The target, a RelE/ParE family toxin of a type II toxin-antitoxin system from Flavobacteriaceae, presents two chemically different surfaces side by side. One is the edge of a β-strand, with backbone groups available for hydrogen bonding; the other is a helical face that mixes nonpolar and charged side chains. An 87-residue minibinder must accommodate both in a single pose. All structures, and the effect of each sequence change, are inferred by computation rather than measured.

Target sequence: MGFKVLMLREAVVELHVAECYFASKNLSREFLNDFARQLQFLKTTPYSFQVRYRGIRTLNFEQFNYSIHYKVDEEEVVIYRILNQRQNF

Starting binder sequence: DDEILKRALILAYASESDSGSNEGRIVRSVPVEDEDGFEFDVALLVDDDGDEYLAVFFLLPRDEDIVELVFELVDEDDADEFRALLQ

A model of the two together, with the target as the first chain:
Amino acid sequence: MGFKVLMLREAVVELHVAECYFASKNLSREFLNDFARQLQFLKTTPYSFQVRYRGIRTLNFEQFNYSIHYKVDEEEVVIYRILNQRQNF
Amino acid sequence: DDEILKRALILAYASESDSGSNEGRIVRSVPVEDEDGFEFDVALLVDDDGDEYLAVFFLLPRDEDIVELVFELVDEDDADEFRALLQ
């Protein structure tokens, strides 16, 4: 029913950097809440989102210009990157 | 920066109806270490109906560069022990 969610440590760092940026604007909680909402989709319906390159899918934050880049393999989701959408290539 | 990721996970699972107060899905959390030295966090959650649940969070290394994010609800048989830790 649910998927295991894994993250590259590089993606963890990217989440942290973004959180720190939004903490300076008093938006850290809202940013992490948005991430949380996306994690719930990844745990339940990870195939629902658009494939972009070589099996890499992207899931956009709802209220912030960030995207989660991930792959699904069997019953695991691996988050590779968390990027500002202007940095999406 | 396992501590920041644990914070993010706690907030992540509090997020669906969070108003920025104790009305979110996670009300409180504490770090715990068991007798074997295994570290995890215990959290009290409240769902949208107001029902309380306990969960544990930890990061499980899968590779040098990869961690698994683990969130599991506490069985009711163990709940009283974990509630005491949150006091």

Initially, the binder's first helix lies against the target's helices, while its fourth strand pairs with the target's strand at V5 and M7. Each candidate carries mutations made to the template, meaning the best design so far, and is compared with it.

The first candidate combines L to I at position 5, which rests on target V12, with L to F at position 11, which grazes target L32, N33 and A36. In the prediction, the pair appears neutral. I5 adds target L15 and F11 reaches target R29, but these contacts bring no net advantage, and the template stands.

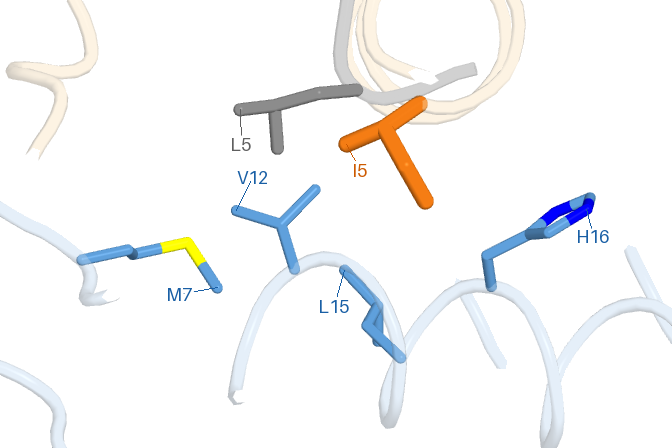
L to I at position 5 near target M7, V12, L15 and H16, with the old side chain gray, the new one orange and target residues blue. Throughout, dashed lines are the polar contacts of just the one model drawn; the discussion ignores those that don't recur across predictions.

Next come I to V at position 4, S to N at 15 and D to S at 18. Binder I4 lies against target H16, S15 skims target N33 and A36, and D18 has no steady contact. Predicted affinity roughly matches the template's, which is retained. V4 meets target L15, H16 and E19 while the two loop residues stay peripheral, suggesting that a smaller branched hydrocarbon can serve at position 4.

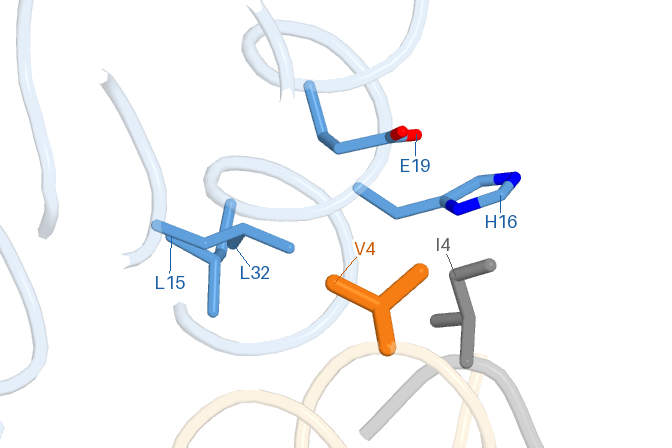
I to V at position 4, with target L15, H16, E19 and L32.

L to F at position 9 is paired with R to E at 62. Binder L9 only brushes target L39; R62 contacts target L6 and forms a salt bridge with target E76, close to the like-charged target K4. In silico, affinity falls far below the template's. No reliable pose emerges, so the cause is uncertain: phenylalanine may not fit, or glutamate may be repelled by target E76.

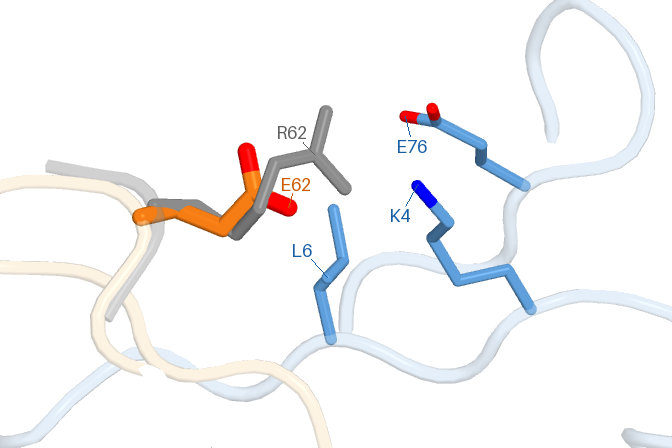
R to E at position 62, with target K4, L6 and E76.

Another candidate carries L to F at position 5, S to M at 15 and L to N at 69. Binder L5 touches target V12, S15 is peripheral, and L69 hydrogen-bonds to the backbone of target V5 while covering V5 and M7. This variant should bind far less tightly than the template. Its placement is unresolved, but a polar amide at 69 plausibly suits those nonpolar neighbors poorly.

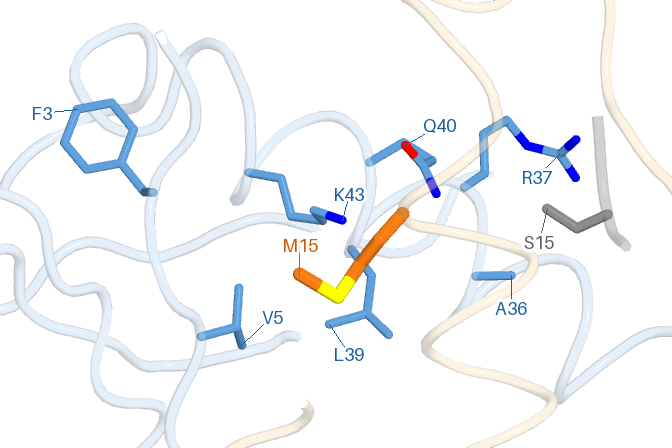
S to M at position 15, overlaid on the template's pose, with target A36, R37, L39 and Q40.

L to S at position 9 and L to T at 11 replace two helical leucines that lightly touch the target, the first at L39 and the second at L32, N33 and A36. Computationally, the pair appears to compromise binding severely, leaving no dependable pose. Serine and threonine offer less nonpolar surface and favor helices less, so the binder's helix itself may suffer.

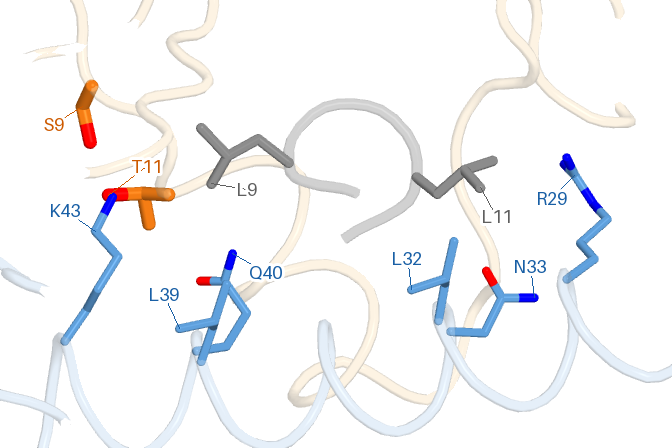
L to T at position 11 and L to S at 9, overlaid on the template's pose, with target L32, N33 and L39.

G to D at position 20, a loop site without steady target contact, accompanies L to N at 69, the leucine over target V5 and M7. Predicted affinity drops sharply relative to the template, and the complex cannot be placed with confidence. The recurrence casts suspicion on the asparagine, although losing a flexible glycine could also matter.

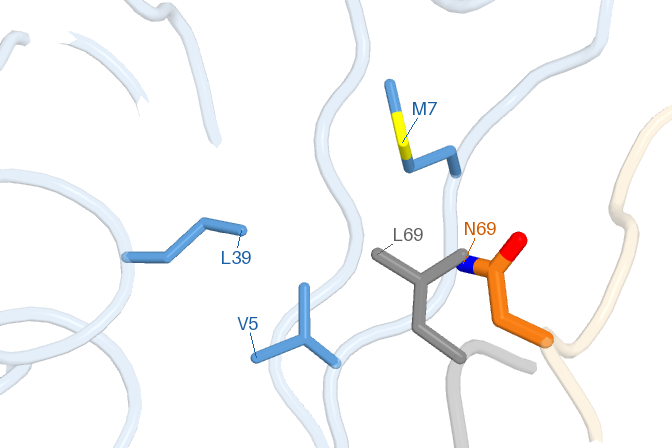
L to N at position 69, with target V5, M7 and L39.

I to E at position 10 is tested with V to I at 67. Binder I10 makes no lasting target contact, and V67 pairs with the backbone of target M7. In silico, affinity improves, and this candidate becomes the template. E10 stays out of contact, while I67 keeps the hydrogen bond and adds side-chain packing against M7. Binder I4 also gains target E19 and L32, and binder A8 gains target F35, although binder D2 loses its salt bridge to target R9. The extra methylene at 67 is a plausible, but not isolated, contributor.

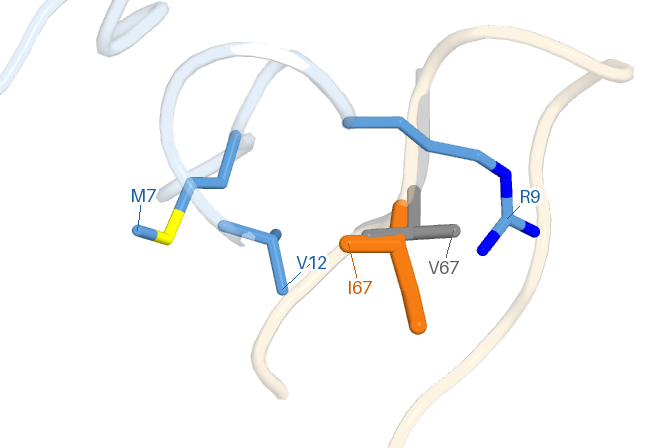
V to I at position 67, with target M7, R9 and V12.

The following candidate has L to H at position 9, D to Y at 65 and E to V at 68. Binder L9 grazes target L39, D65 bonds to the backbone of target R9, and E68 lies across target K4 and L6. The variant is expected to bind far more weakly than the template. Without a credible pose the effects cannot be separated, though it both alters position 9 and removes two acids near basic target residues.

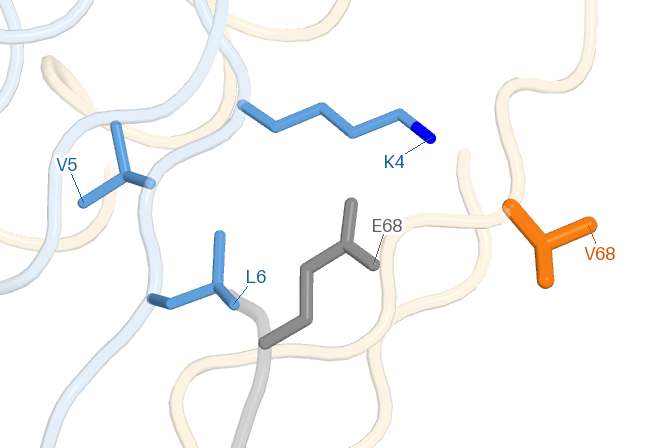
E to V at position 68, overlaid on the template's pose, with target K4, V5 and L6.

I to Q at position 4 alters a side chain lodged among target H16, E19 and L32. The mutation appears to undermine predicted binding badly, and no trustworthy pose remains. Since valine is tolerated here, this site probably needs a compact nonpolar group, despite its partly polar surroundings.

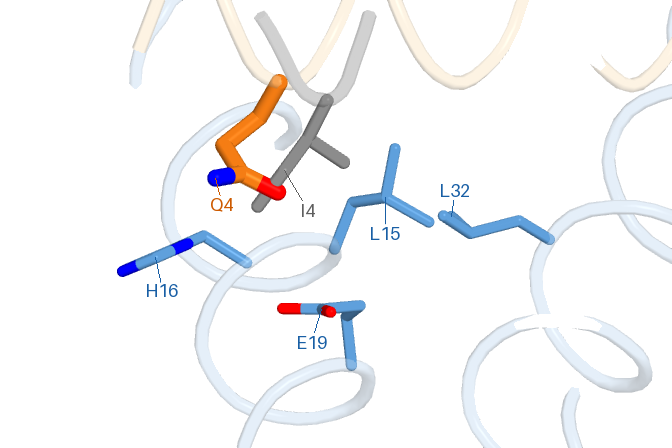
I to Q at position 4, with target L15, H16, E19 and L32.

A to V at position 8 comes with D to N at 65 and L to V at 86. Binder A8 touches target F35, D65 bonds to the backbone of target R9, and L86 has no steady contact. Predicted affinity increases, and all three mutations enter the template. V8 spans target L32, F35 and A36, N65 preserves the backbone bond, and V86 remains uninvolved, while binder L5 loses contact with target M7. Better filling of the nonpolar patch by valine is the likeliest explanation, though it is not tested alone.

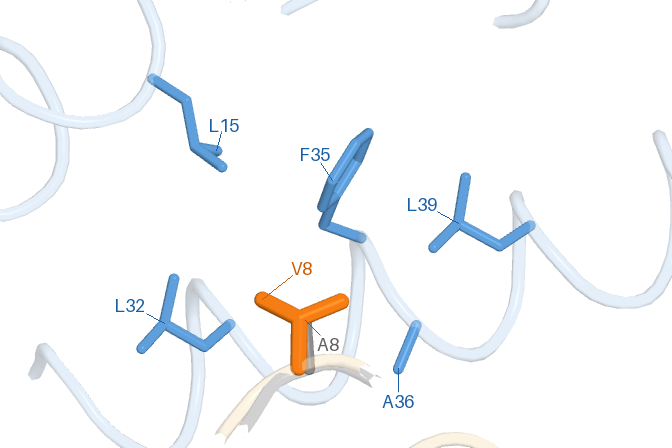
A to V at position 8, with target L15, L32, F35, A36 and L39.

L to E at position 9, beside target L39, is combined with A to V at 12, where alanine rests on target Q40 and forms a backbone hydrogen bond to it. In silico, affinity declines steeply from the template's, with no settled pose. A charge in place of leucine may be costly, and a branched residue at 12 could crowd the helices.

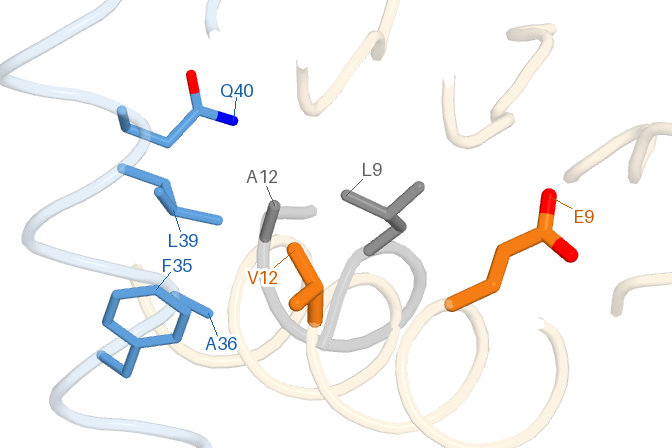
A to V at position 12 and L to E at 9, overlaid on the template's pose, with target A36, L39 and Q40.

E to L at position 64 and I to R at 66 replace a glutamate that skims target R9 and an isoleucine seated on target L6 and L8. This variant should bind less tightly than the template. L64 gains a backbone hydrogen bond to R9, and R66 keeps both leucine contacts while forming a salt bridge with target E76. However, binder A12, F71 and E72 lose contacts with target Q40, L39 and K43, respectively, suggesting that the local gains cost fit elsewhere.

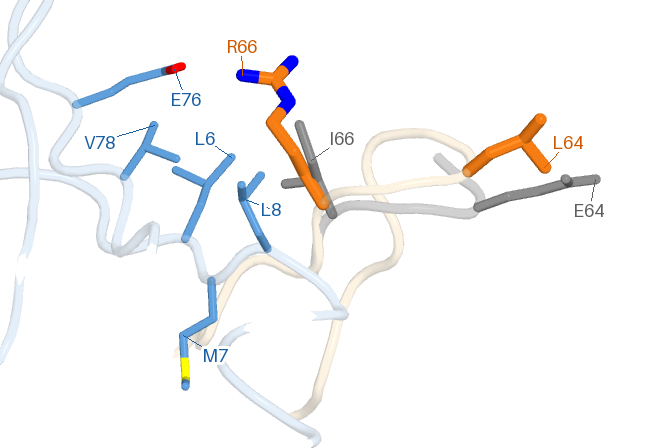
I to R at position 66 and E to L at 64, with target L6, M7, L8 and E76.

N to R at position 65 and I to L at 67 affect residues bonded to the backbones of target R9 and M7, respectively. The pair appears to weaken predicted binding greatly. Both bonds survive and L67 touches R9, but binder A12 loses packing on target Q40, and binder F71 loses contacts with target L39 and K43. Arginine may sit unfavorably beside R9, and leucine suits a strand less well than isoleucine.

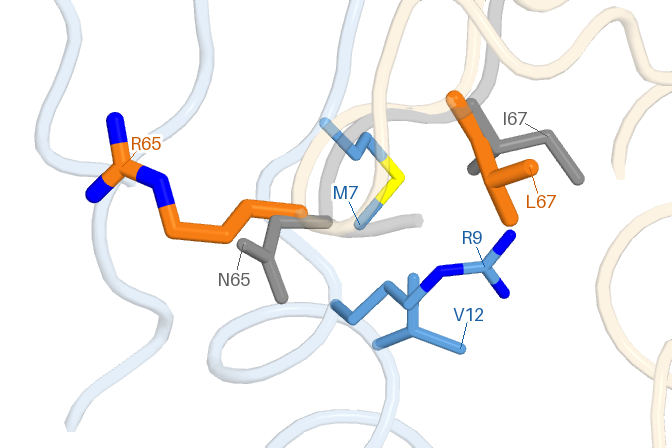
I to L at position 67 and N to R at 65, with target M7, R9 and V12.

A to E at position 12 changes the small residue that abuts target Q40. Computed affinity decreases relative to the template. E12 keeps the backbone bond to Q40, reaches target A36 and forms a salt bridge with target K43. Although binder I4 gains target L15, binder D2, V8 and L69 lose contacts with target H16, L32 and L39, respectively. The longer side chain probably shifts the binder, at a cost the ion pair cannot repay.

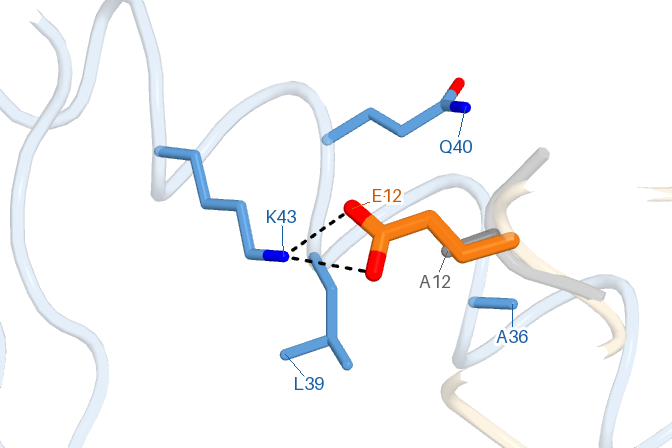
A to E at position 12, with target A36, L39, Q40 and K43.

E to A at position 68 is joined by L to N at 69. Binder E68 covers target K4 and L6, while L69 pairs with target V5 and contacts target M7 and L39. In silico, affinity falls far short of the template's, and the pose is indeterminate. Every candidate with N69 fares this way, consistent with a need for nonpolar packing there, although each carries other mutations.

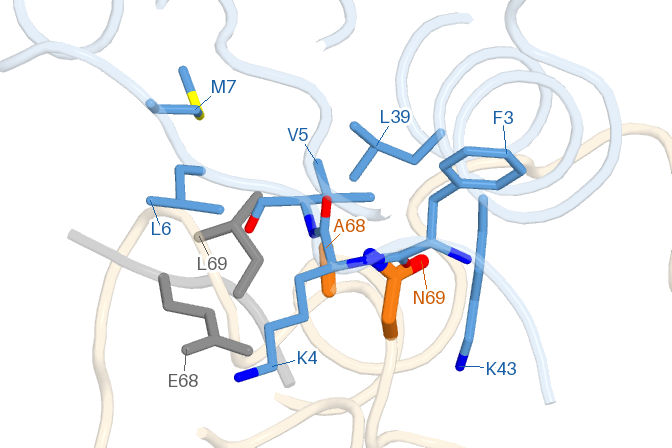
L to N at position 69 and E to A at 68, overlaid on the template's pose, with target K4, V5, L6, M7 and L39.

L to F at position 11 returns, now with G to Q at 20. Binder L11 contacts target L32 and N33, and G20 has no steady partner. The variant should bind more tightly than the template, and replaces it. F11 retains both contacts and extends to target R29, whose long side chain can lie against an aromatic ring; Q20 makes no lasting contact. Because F11 gives no net gain in the first candidate, the benefit may depend on the surrounding sequence or involve Q20.

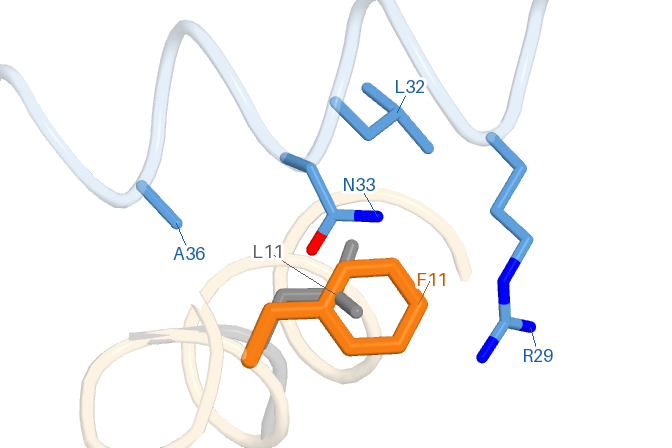
L to F at position 11, with target R29, L32, N33 and A36.

E to Q at position 64 removes the charge from a loop residue that lightly touches target R9. In the prediction, this appears to compromise binding, even though Q64 gains a backbone hydrogen bond to R9. The contacts do not explain the decline; lost attraction to the arginine is one possibility, and would also fit the result with L64.

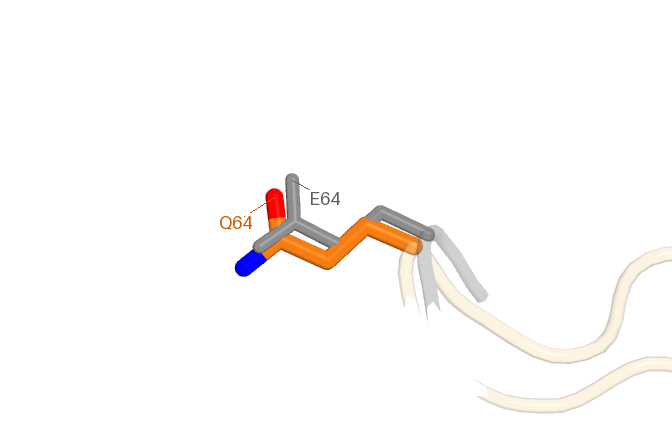
A close-up of E to Q at position 64, with no target residue near enough to be drawn.

I to T at position 4 and L to V at 9 alter the isoleucine among target H16, E19 and L32 and the leucine bordering target L39. Predicted affinity is greatly reduced relative to the template, with no convincing pose. Threonine resembles the tolerated valine in shape but adds a hydroxyl, so polarity may be responsible, as may the loss of L9.

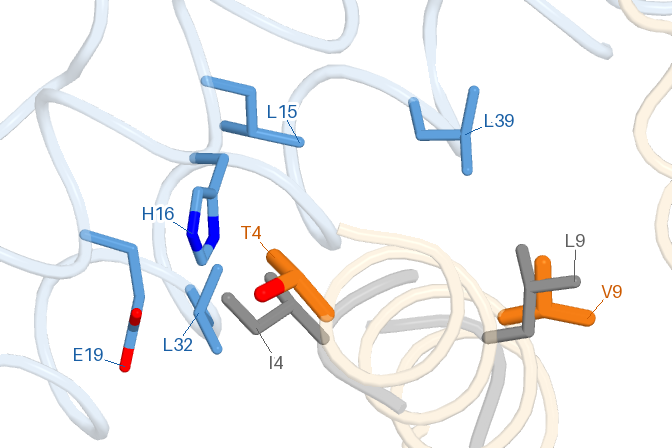
I to T at position 4 and L to V at 9, with target L15, H16, E19, L32 and L39.

R to I at position 62 replaces the arginine that contacts target L6, pairs with target E76 and approaches target K4. In silico, affinity improves over the template, and the mutation is kept. I62 only grazes L6, while binder I67 regains packing against target M7. Relief of repulsion from K4, or isoleucine's preference for strands, may outweigh the lost salt bridge. Glutamate would also remove that repulsion, but it would face target E76 and is tested only alongside F9.

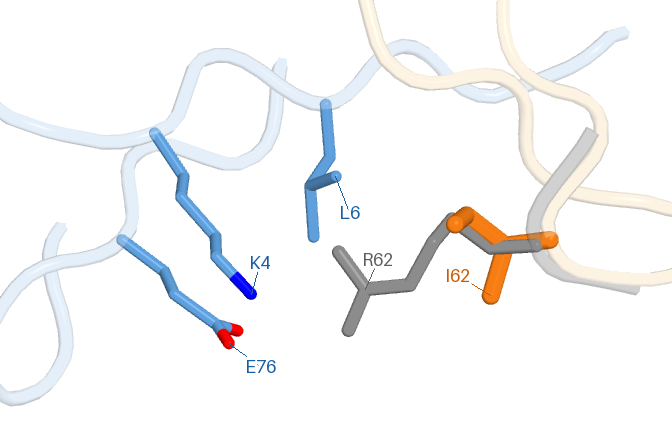
R to I at position 62, with target K4, L6 and E76.

This candidate is the best overall, with a confidently modelled interface and a predicted affinity far above that of the starting design. It carries V8, E10, F11, Q20, I62, N65, I67 and V86.

Final binder sequence: DDEILKRVLEFAYASESDSQSNEGRIVRSVPVEDEDGFEFDVALLVDDDGDEYLAVFFLLPIDENIIELVFELVDEDDADEFRALVQ

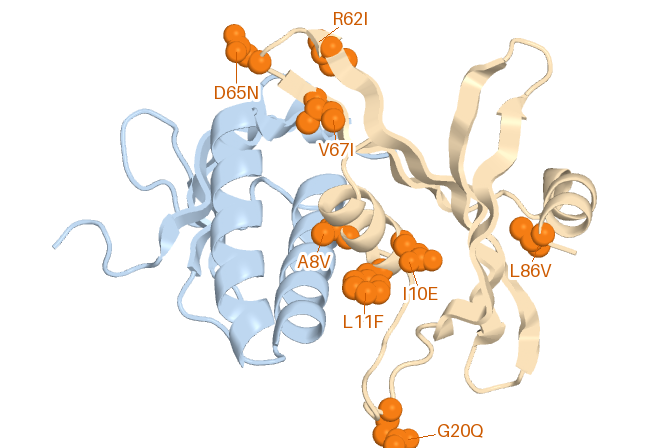
The final complex, with the target pale blue, the binder pale orange and side chains that differ from the start shown as orange spheres.

The predictions favor a binder that joins strand pairing to close nonpolar packing. On the helix, they favor isoleucine or valine at position 4 against target H16 and E19, valine at 8 over target L32, F35 and A36, phenylalanine at 11 toward target R29, and alanine at 12 beside target Q40. Leucine at 9 seems worth preserving despite its slight contact, perhaps because it supports the binder's fold: every candidate replacing it is predicted to fare far worse, though none changes it alone.

Along the strand, binder positions 65, 67 and 69 supply backbone hydrogen bonds to target R9, M7 and V5. The favored side chains are isoleucine at 66 and 67, leucine at 69 and an uncharged isoleucine at 62, with glutamate retained at 64 and 68; binder F71 and E72 complete the interface around target L39 and K43. The predictions argue against polar residues at 4 and 69, larger residues at 12 and, less certainly, arginine at 65 or 66. They give no reason to pursue an added salt bridge or hydrogen bond at the expense of packing elsewhere.